# Mutating a nanobody against ribosomal protein bS6

The target is small ribosomal subunit protein bS6 from Anaerolineae.

Target sequence: MRTYELTFIVATDVNEEELNGVVSQVQGWVEESSGKVVKTDHWGRRRLAYSIAEFNEGHYVSLDCELEQKALPELERNLKLAAHMLRYLLIRVGE

Starting nanobody, numbered sequentially along the chain: QVQLVESGGGLVQPGRSLRLSCAASGYTFIAFYDAWYRQAPGKQRELVASIDSDGRTEYADSVKGRFTISRDNGKNTVYLQMNSLKPEDTAVYYCNVGLGLYWGQGTQVTVSS

Co-folded model of the target and the binder:
């Protein structure tokens, strides 16, 4: 188990229910990989550094989670195929 | 905290080359989307080049064929190789990692005859 920070950007053409659905789906993928979601932070709508698929803003959400390194490939595969997902960032905390 | 350090800028004559580096420390990036931006005086900041975790790259039309973005994942460093430099490439160049969340301090590139 190692500590990871997963930040993702959801398209702003979704309503609140759809946004919460995406967040729950991502949380579920962490938990299905025998991981643990320690904290979920909604950062709200933020301006993007550049436009993505005609969006100038995105909904930023961050998860602090604990995962085994072997779970990362499947998690990333799911993130790449996720509906309404513009971008994601996955970092390992510490060295 | 993520710390970004850009280097490699300077004053060069047209037609010369420079290689910019942006080294990240504090975290290990597993999945990423890294980019170089530039901003000339009085202009808006523009995307120059980007690279993602799958190795896909994109370039602004004005630099295509002359600039190459690359990344060394082991060193957590993104590079911009800038060949055949022109006066219009003069700008402050910024690296951006982490979905627009982490910016370098900027490095000046000046191309002048």
């Amino acid at each position: 188990m190692r500590t990871y920070e997963l930040t993702f950007i959801v398209a702003t053409d979704v309503n609140e229910e759809e946004l919460n659905g995406v967040v729950s789906q991502v949380q579920g993928w962490v938990e299905e990989s025998s991981g643990k979601v320690v904290k979920t932070d909604h950062w709200g709508r933020r301006r993007l550094a550049y436009s993505i698929a005609e969006f100038n803003e995105g909904h930023y959400v961050s998860l602090d989670c604990e995962l085994e390194q072997k779970a990362l490939p499947e998690l990333e595969r799911n993130l790449k195929l996720a509906a309404h997902m513009l971008r994601y960032l996955l970092i390992r905390v510490g060295e | 905290q993520v710390q970004l350090v850009e280097s490699g800028g300077g004053l060069v004559q047209p037609g010369r080359s420079l290689r910019l580096s942006c080294a990240a420390s504090g975290y290990t990036f597993i999945a990423f989307y890294d980019a170089w931006y530039r901003q000339a005086p009085g202009k808006q900041r523009e995307l120059v080049a980007s690279i993602d975790s799958d190795g896909r790259t994109e370039y602004a039309d004005s630099v295509k064929g002359r600039f190459t973005i690359s990344r060394d994942n082991g060193k957590n460093t993104v590079y911009l190789q800038m060949n055949s430099l022109k006066p219009e490439d003069t700008a402050v160049y910024y690296c951006n990692v982490g979905l627009g969340l982490y910016w370098g301090q900027g490095t000046q590139v000046t191309v002048s005859s």

All structures and outcomes here are computed predictions, and none has been measured in the lab.

1. There is reason to expect that p.Tyr27Phe makes binding neither stronger nor weaker. In the binder's CDR1, Tyr27 rests against target Ile91 and Val93. Phenylalanine keeps only the Ile91 contact, while binder Ile30 picks up target Tyr4 and Ile91. The hydroxyl seems dispensable, but removing it brings no clear gain, so the starting design stays.

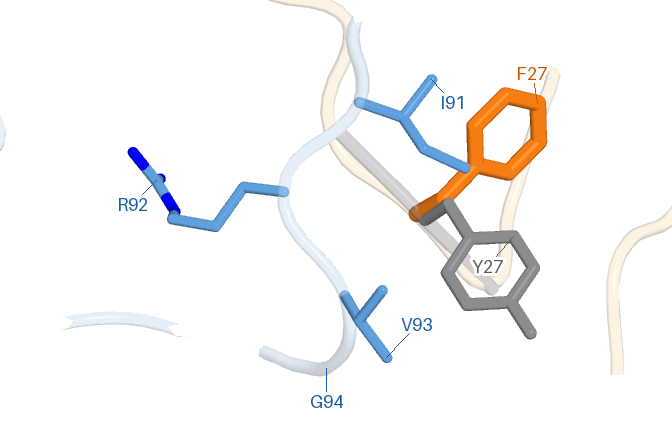
The p.Tyr27Phe site beside target Ile91 and Val93, with the old side chain in gray, the new one in orange and target residues in blue. Only one of the repeated predictions is pictured each time, with dashes for its possible hydrogen bonds; some don't hold up in repeat predictions, and the text doesn't count them.

2. The pair p.Tyr33Asp/p.Leu99Met is likely an improvement. In CDR1, Tyr33 lies against target Tyr50 and Arg87, whereas Asp33 hydrogen-bonds to Tyr50 and forms a salt bridge with Arg87. In CDR3, Met99 gives up leucine's contacts with target Thr7, Tyr88 and Leu89, keeps Ile9, Tyr60 and Arg87, and reaches loop residues Leu48, Tyr50 and Ile52, adding a backbone hydrogen bond with Ala49. Charge pairing and a flexible hydrophobic chain could both help, though this variant cannot separate them. Both mutations carry forward.

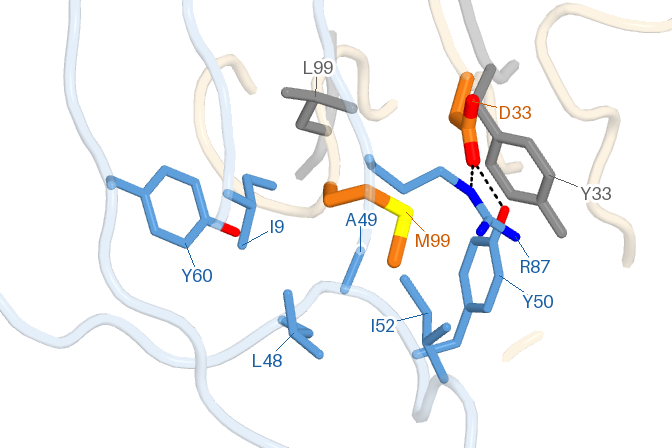
The p.Tyr33Asp/p.Leu99Met sites with target Arg87, Tyr50, Leu48 and Ile52.

3. Probably, p.Asp54Glu leaves the binder holding the target about as tightly. Asp54 in CDR2 forms a salt bridge with Lys80 on a target helix, which the longer glutamate only grazes. That suggests the bridge contributes little. The best design so far keeps Asp54.

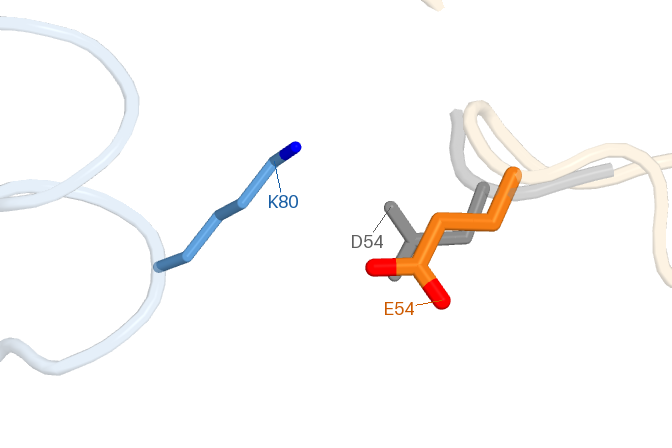
The p.Asp54Glu site and target Lys80.

4. We can expect p.Phe29Met/p.Gly100Tyr to make binding much weaker. Before the change, Phe29 in CDR1 covers target Leu89 and Ile91, and Gly100 in CDR3 skims target Arg46 and Ala49. The variant has no reliably predicted placement, so its contacts are unknown. Losing a ring at one site or crowding the other could be responsible, and neither mutation is kept.

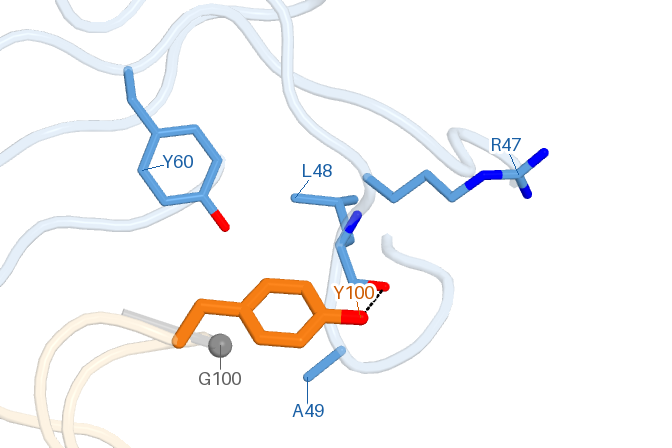
The p.Gly100Tyr site near target Arg47, Leu48, Ala49 and Tyr60.

5. The combination p.Phe32Tyr/p.Leu101Ala is likely a step forward. In CDR1, Phe32 contacts target Leu89, while Tyr32 only brushes Tyr88 and Leu89. In CDR3, Leu101 meets target Thr7 and Tyr60, but Ala101 sits against Trp43, which binder Tyr102 now reaches too. A smaller residue may let CDR3 settle onto that tryptophan, although neither mutation is tested alone. The gain comes despite losing the bridge from binder Asp54 to target Lys80, and this becomes the best design so far.

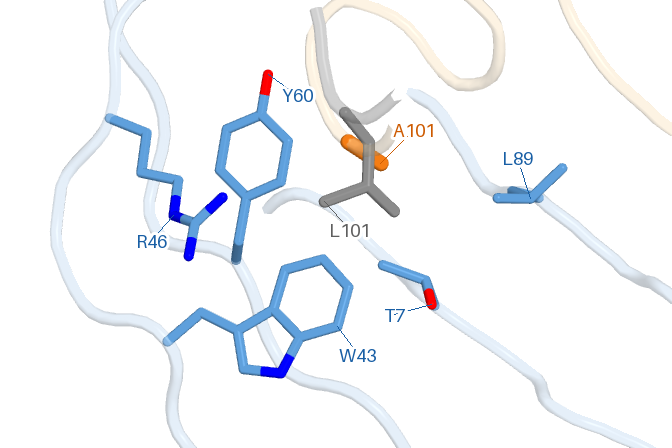
The p.Leu101Ala site with target Thr7, Trp43 and Tyr60.

6. In all likelihood, p.Thr28Glu/p.Gly100Trp leaves the binder gripping far less tightly. Thr28 in CDR1 pairs its backbone with target Arg92 and hydrogen-bonds to the backbone of Gly94. Gly100 in CDR3 lies just within reach of target Arg46, Arg47, Ala49 and Tyr60, where tryptophan may not fit. With no dependable model of the complex, the cause stays open. Both mutations are dropped.

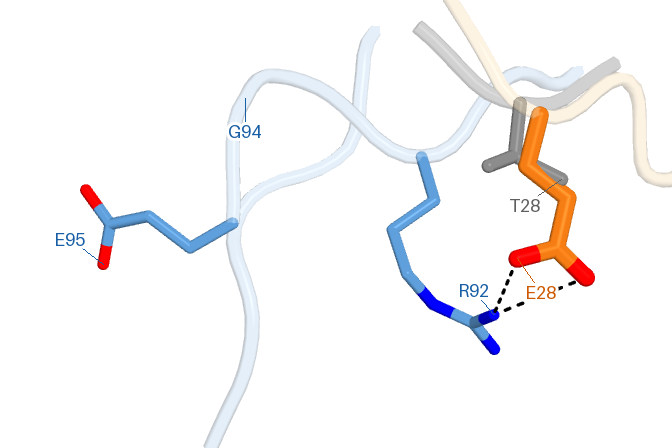
The p.Thr28Glu site beside target Arg92, Gly94 and Glu95.

7. There is reason to expect that p.Asp33Tyr, which restores the starting CDR1 residue, weakens binding greatly. Tyrosine touches and hydrogen-bonds to target Tyr50, but the salt bridge with target Arg87 disappears. Because this mutation stands alone, it shows that aspartate is favored here in the best design so far, most plausibly for its charge. Asp33 stays.

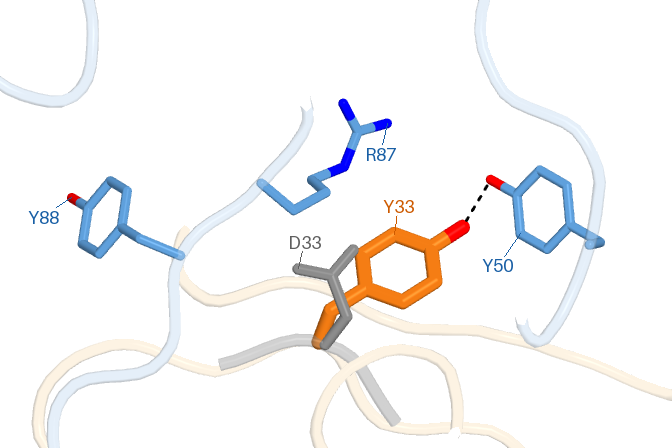
The p.Asp33Tyr site with target Tyr50, Arg87 and Tyr88.

8. On its own, p.Thr28Glu is likely a major setback. Glu28 preserves the backbone pairing with target Arg92 and adds a salt bridge to it, but loses threonine's hydrogen bond to the Gly94 backbone. A short polar side chain that secures the end of the target strand may be worth more than a flexible ion pair. Thr28 is retained, and since this mutation could account for variant 6, that result says little about Trp100.

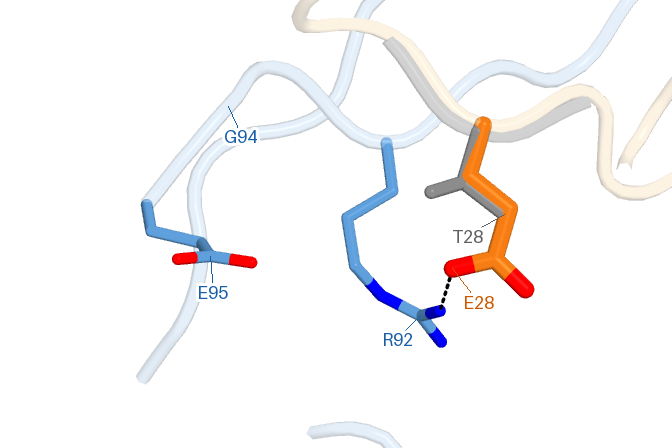
The single mutation p.Thr28Glu with target Arg92, Gly94 and Glu95.

9. Probably, p.Gly98Arg/p.Tyr102Trp leaves the binder much more loosely bound. Both sites are in CDR3. Gly98 hardly touches the target, whereas Arg98 presses against target Arg87, bringing like charges together. Tyr102 hydrogen-bonds to target Glu5 and contacts Trp43 and Leu89, but Trp102 retains only a glancing contact with Trp43. The binder's Tyr37 and Ser50 also lose hold of target Ala49 and Tyr50, respectively. Either repulsion or these losses could explain the drop, and the pair is discarded.

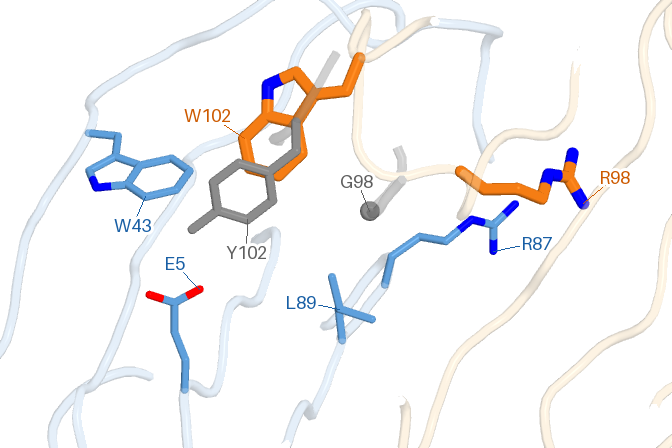
The p.Gly98Arg/p.Tyr102Trp sites with target Glu5, Trp43, Arg87 and Leu89.

10. The expectation for p.Gly26Leu/p.Gly98Pro is far weaker binding. Gly26 in CDR1 makes a backbone hydrogen bond with target Gly94, which leucine loses. Pro98 gains contact with target Ala49 and Tyr50, but binder Tyr37 lets go of Ala49, and binder Met99 shifts from target Leu48 toward Thr7, Tyr88 and Leu89. Glycine permits backbone shapes that other residues resist, so either replacement could distort its loop. Both glycines remain.

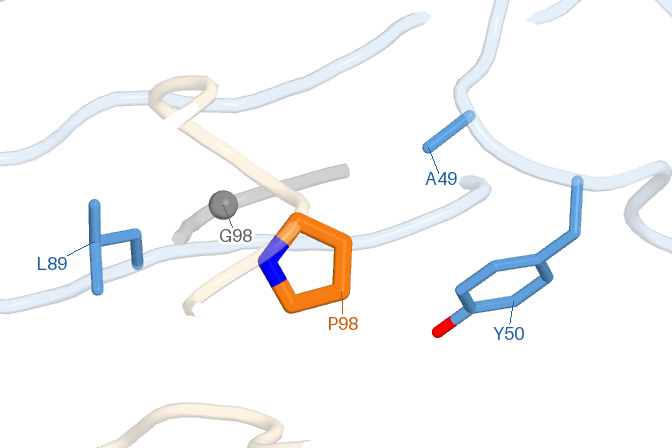
The p.Gly98Pro site with target Ala49, Tyr50 and Leu89.

11. The CDR1 pair p.Tyr27Thr/p.Ile30Tyr is likely a large step back. Tyr27 covers target Ile91 and Val93, while Ile30 pairs its backbone with target Leu90 and nestles against Leu90, Ile91 and Arg92. The variant cannot be placed with confidence. Threonine may cover too little of the strand, or tyrosine may be too bulky at position 30, and neither is adopted.

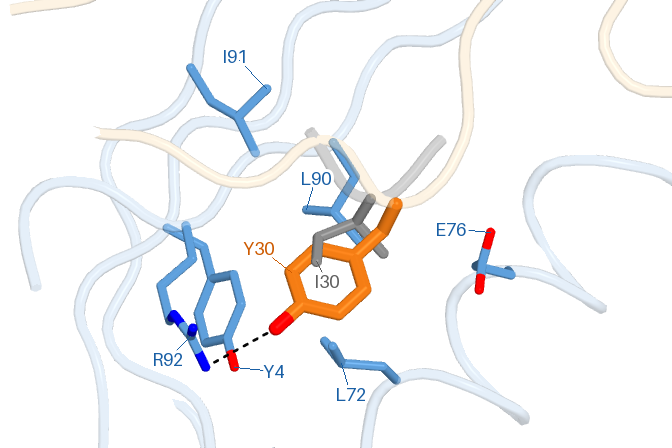
The p.Ile30Tyr site among target Tyr4, Leu72, Glu76, Leu90 and Arg92.

12. Most likely, p.Asp33Asn/p.Gly98Met leaves the binder holding on far less tightly. Asparagine resembles Asp33 in shape but lacks the charge for a salt bridge with target Arg87. Methionine adds bulk where Gly98 lies close to target Ile9, Tyr60 and Leu89. No trustworthy complex emerges, so the result fits a need for charge at position 33 without isolating it. The best design so far is unchanged.

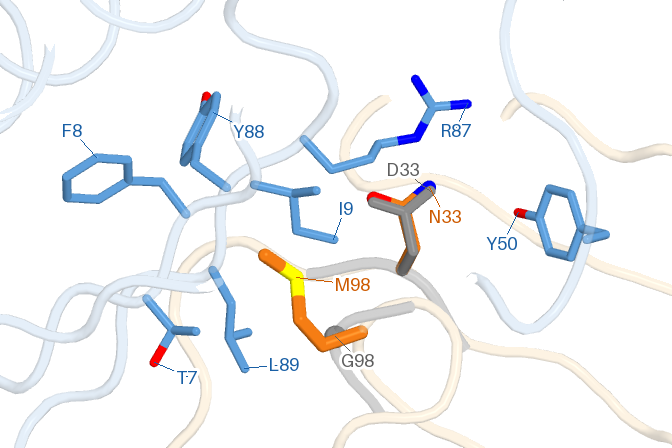
The p.Asp33Asn/p.Gly98Met sites with target Ile9, Tyr50, Arg87 and Leu89.

13. There is reason to expect that p.Ile30Tyr/p.Gly98Arg weakens binding sharply. It replaces the binder's isoleucine on target Leu90, Ile91 and Arg92, and again introduces a positive charge at the position that met target Arg87 in variant 9. The binding arrangement is too uncertain to read contacts from. Both mutations have appeared in poor variants before, but never alone, so blame stays unassigned and neither is kept.

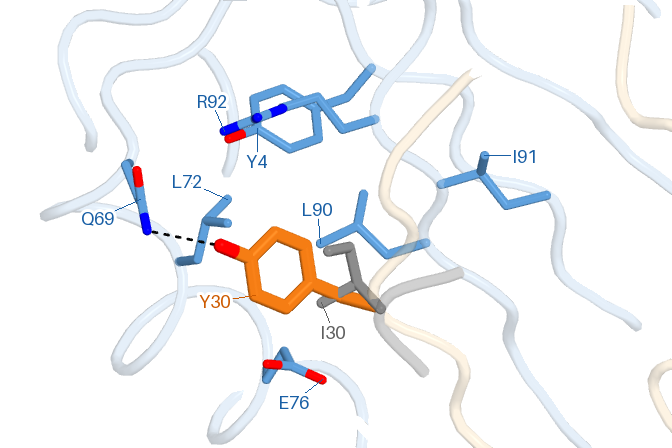
The p.Ile30Tyr site with target Tyr4, Gln69, Leu72, Glu76 and Leu90.

14. The single mutation p.Phe29Val is likely a severe setback. Phe29 in CDR1 leans on target Ile91, and with valine the prediction finds no convincing way to seat the binder. That modest contact hardly explains so large an effect. The ring may also support the loop's shape, which would fit the poor showing of the Met29 pair in variant 4. Phe29 stays.

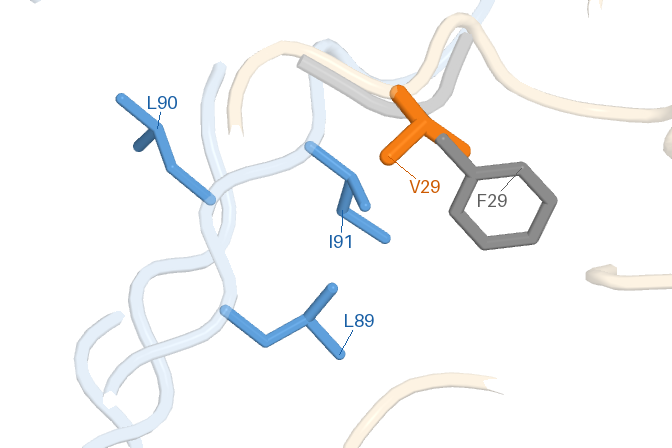
The p.Phe29Val site beside target Leu89, Leu90 and Ile91.

15. Probably, p.Tyr27Asp/p.Ser50Leu leaves the binder attached much more weakly. Aspartate puts a charge where the CDR1 ring covers hydrophobic target Ile91 and Val93. In CDR2, leucine enlarges the binder's Ser50, which already touches the target's Tyr50. Either could disrupt the fit, but there is no reliable structure to tell them apart. Both are set aside.

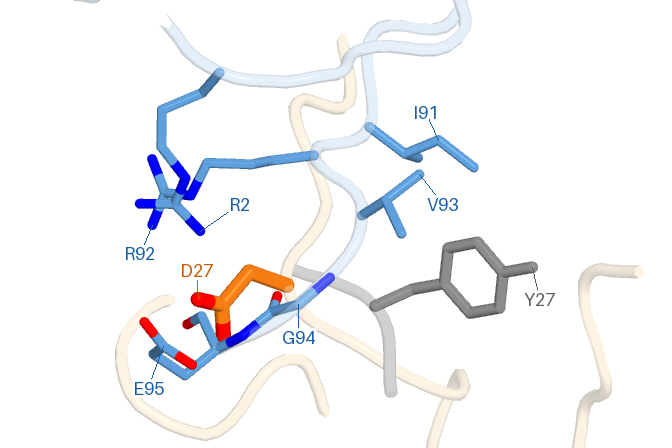
The p.Tyr27Asp site, laid onto the earlier design's pose, near target Arg2, Ile91 and Val93.

16. We can expect p.Arg56Asn to leave binding roughly unchanged. This CDR2 position has no lasting contact with the target as either arginine or asparagine, which probably explains the indifference. The best design so far keeps Arg56.

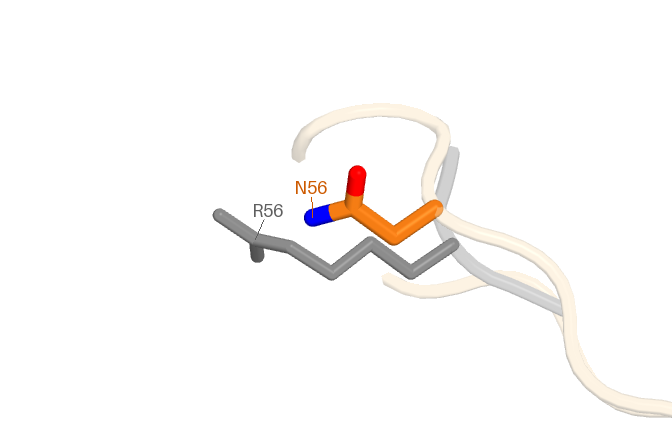
The p.Arg56Asn site, with no target residue close enough to be drawn.

17. The mutation p.Val97Ile is likely an improvement. At the start of CDR3, both valine and isoleucine rest against target Leu89, and with isoleucine, binder Asp33 sits against target Arg87 in addition to bridging to it. The extra carbon may fill the hydrophobic junction more snugly while preserving valine's branched shape. This mutation is kept.

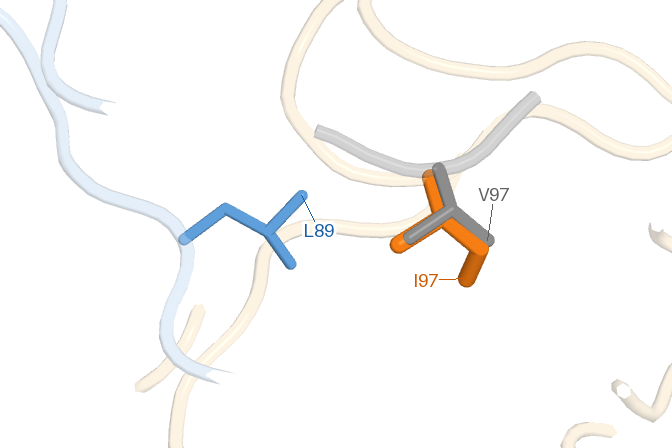
The p.Val97Ile site and target Leu89.

The best design overall is variant 17, which carries p.Phe32Tyr/p.Tyr33Asp/p.Val97Ile/p.Leu99Met/p.Leu101Ala. It is predicted to bind far better than the starting nanobody, with a confidently modelled interface.

Final sequence: QVQLVESGGGLVQPGRSLRLSCAASGYTFIAYDDAWYRQAPGKQRELVASIDSDGRTEYADSVKGRFTISRDNGKNTVYLQMNSLKPEDTAVYYCNIGMGAYWGQGTQVTVSS

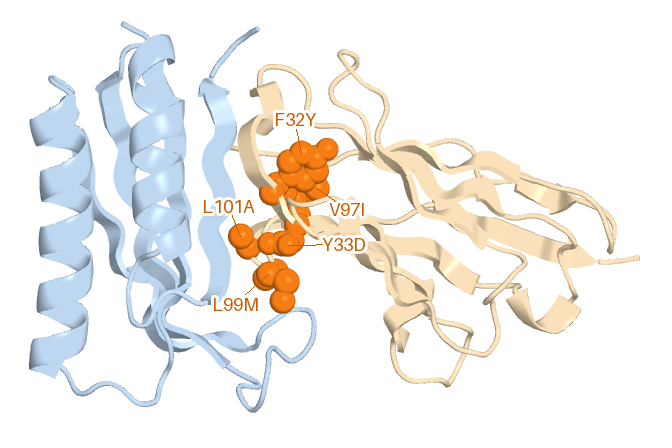
The whole final complex, with the target in pale blue, the binder in pale orange and side chains that differ from the start as orange spheres.

The predictions favor a binder whose CDR1 runs along the target from Tyr88 to Gly94, with backbone hydrogen bonds to Leu90, Arg92 and Gly94. On the binder, that means keeping Gly26, an aromatic ring at 27, the short polar Thr28, Phe29 and the branched hydrophobic Ile30. Aspartate at 33 supplies the negative charge that suits target Arg87.

In CDR3, the favored residues are isoleucine at 97 against target Leu89, methionine at 99 reaching the Leu48 to Ile52 loop, and alanine at 101 with Tyr102 around target Trp43, where the tyrosine also hydrogen-bonds to Glu5. Met99 and Ala101, like Tyr32, gain their support only as members of pairs. The binder's Tyr37 and Ser50 hold target Ala49 and Tyr50, while its positions 54 and 56 appear to matter little.

The predictions argue most directly against glutamate at binder position 28, valine at 29 and tyrosine at 33. They also suggest caution with small or charged residues at 27, tyrosine at 30, positive charge near target Arg87, and replacements for glycines 26, 98 and 100, although these changes appear only in combination.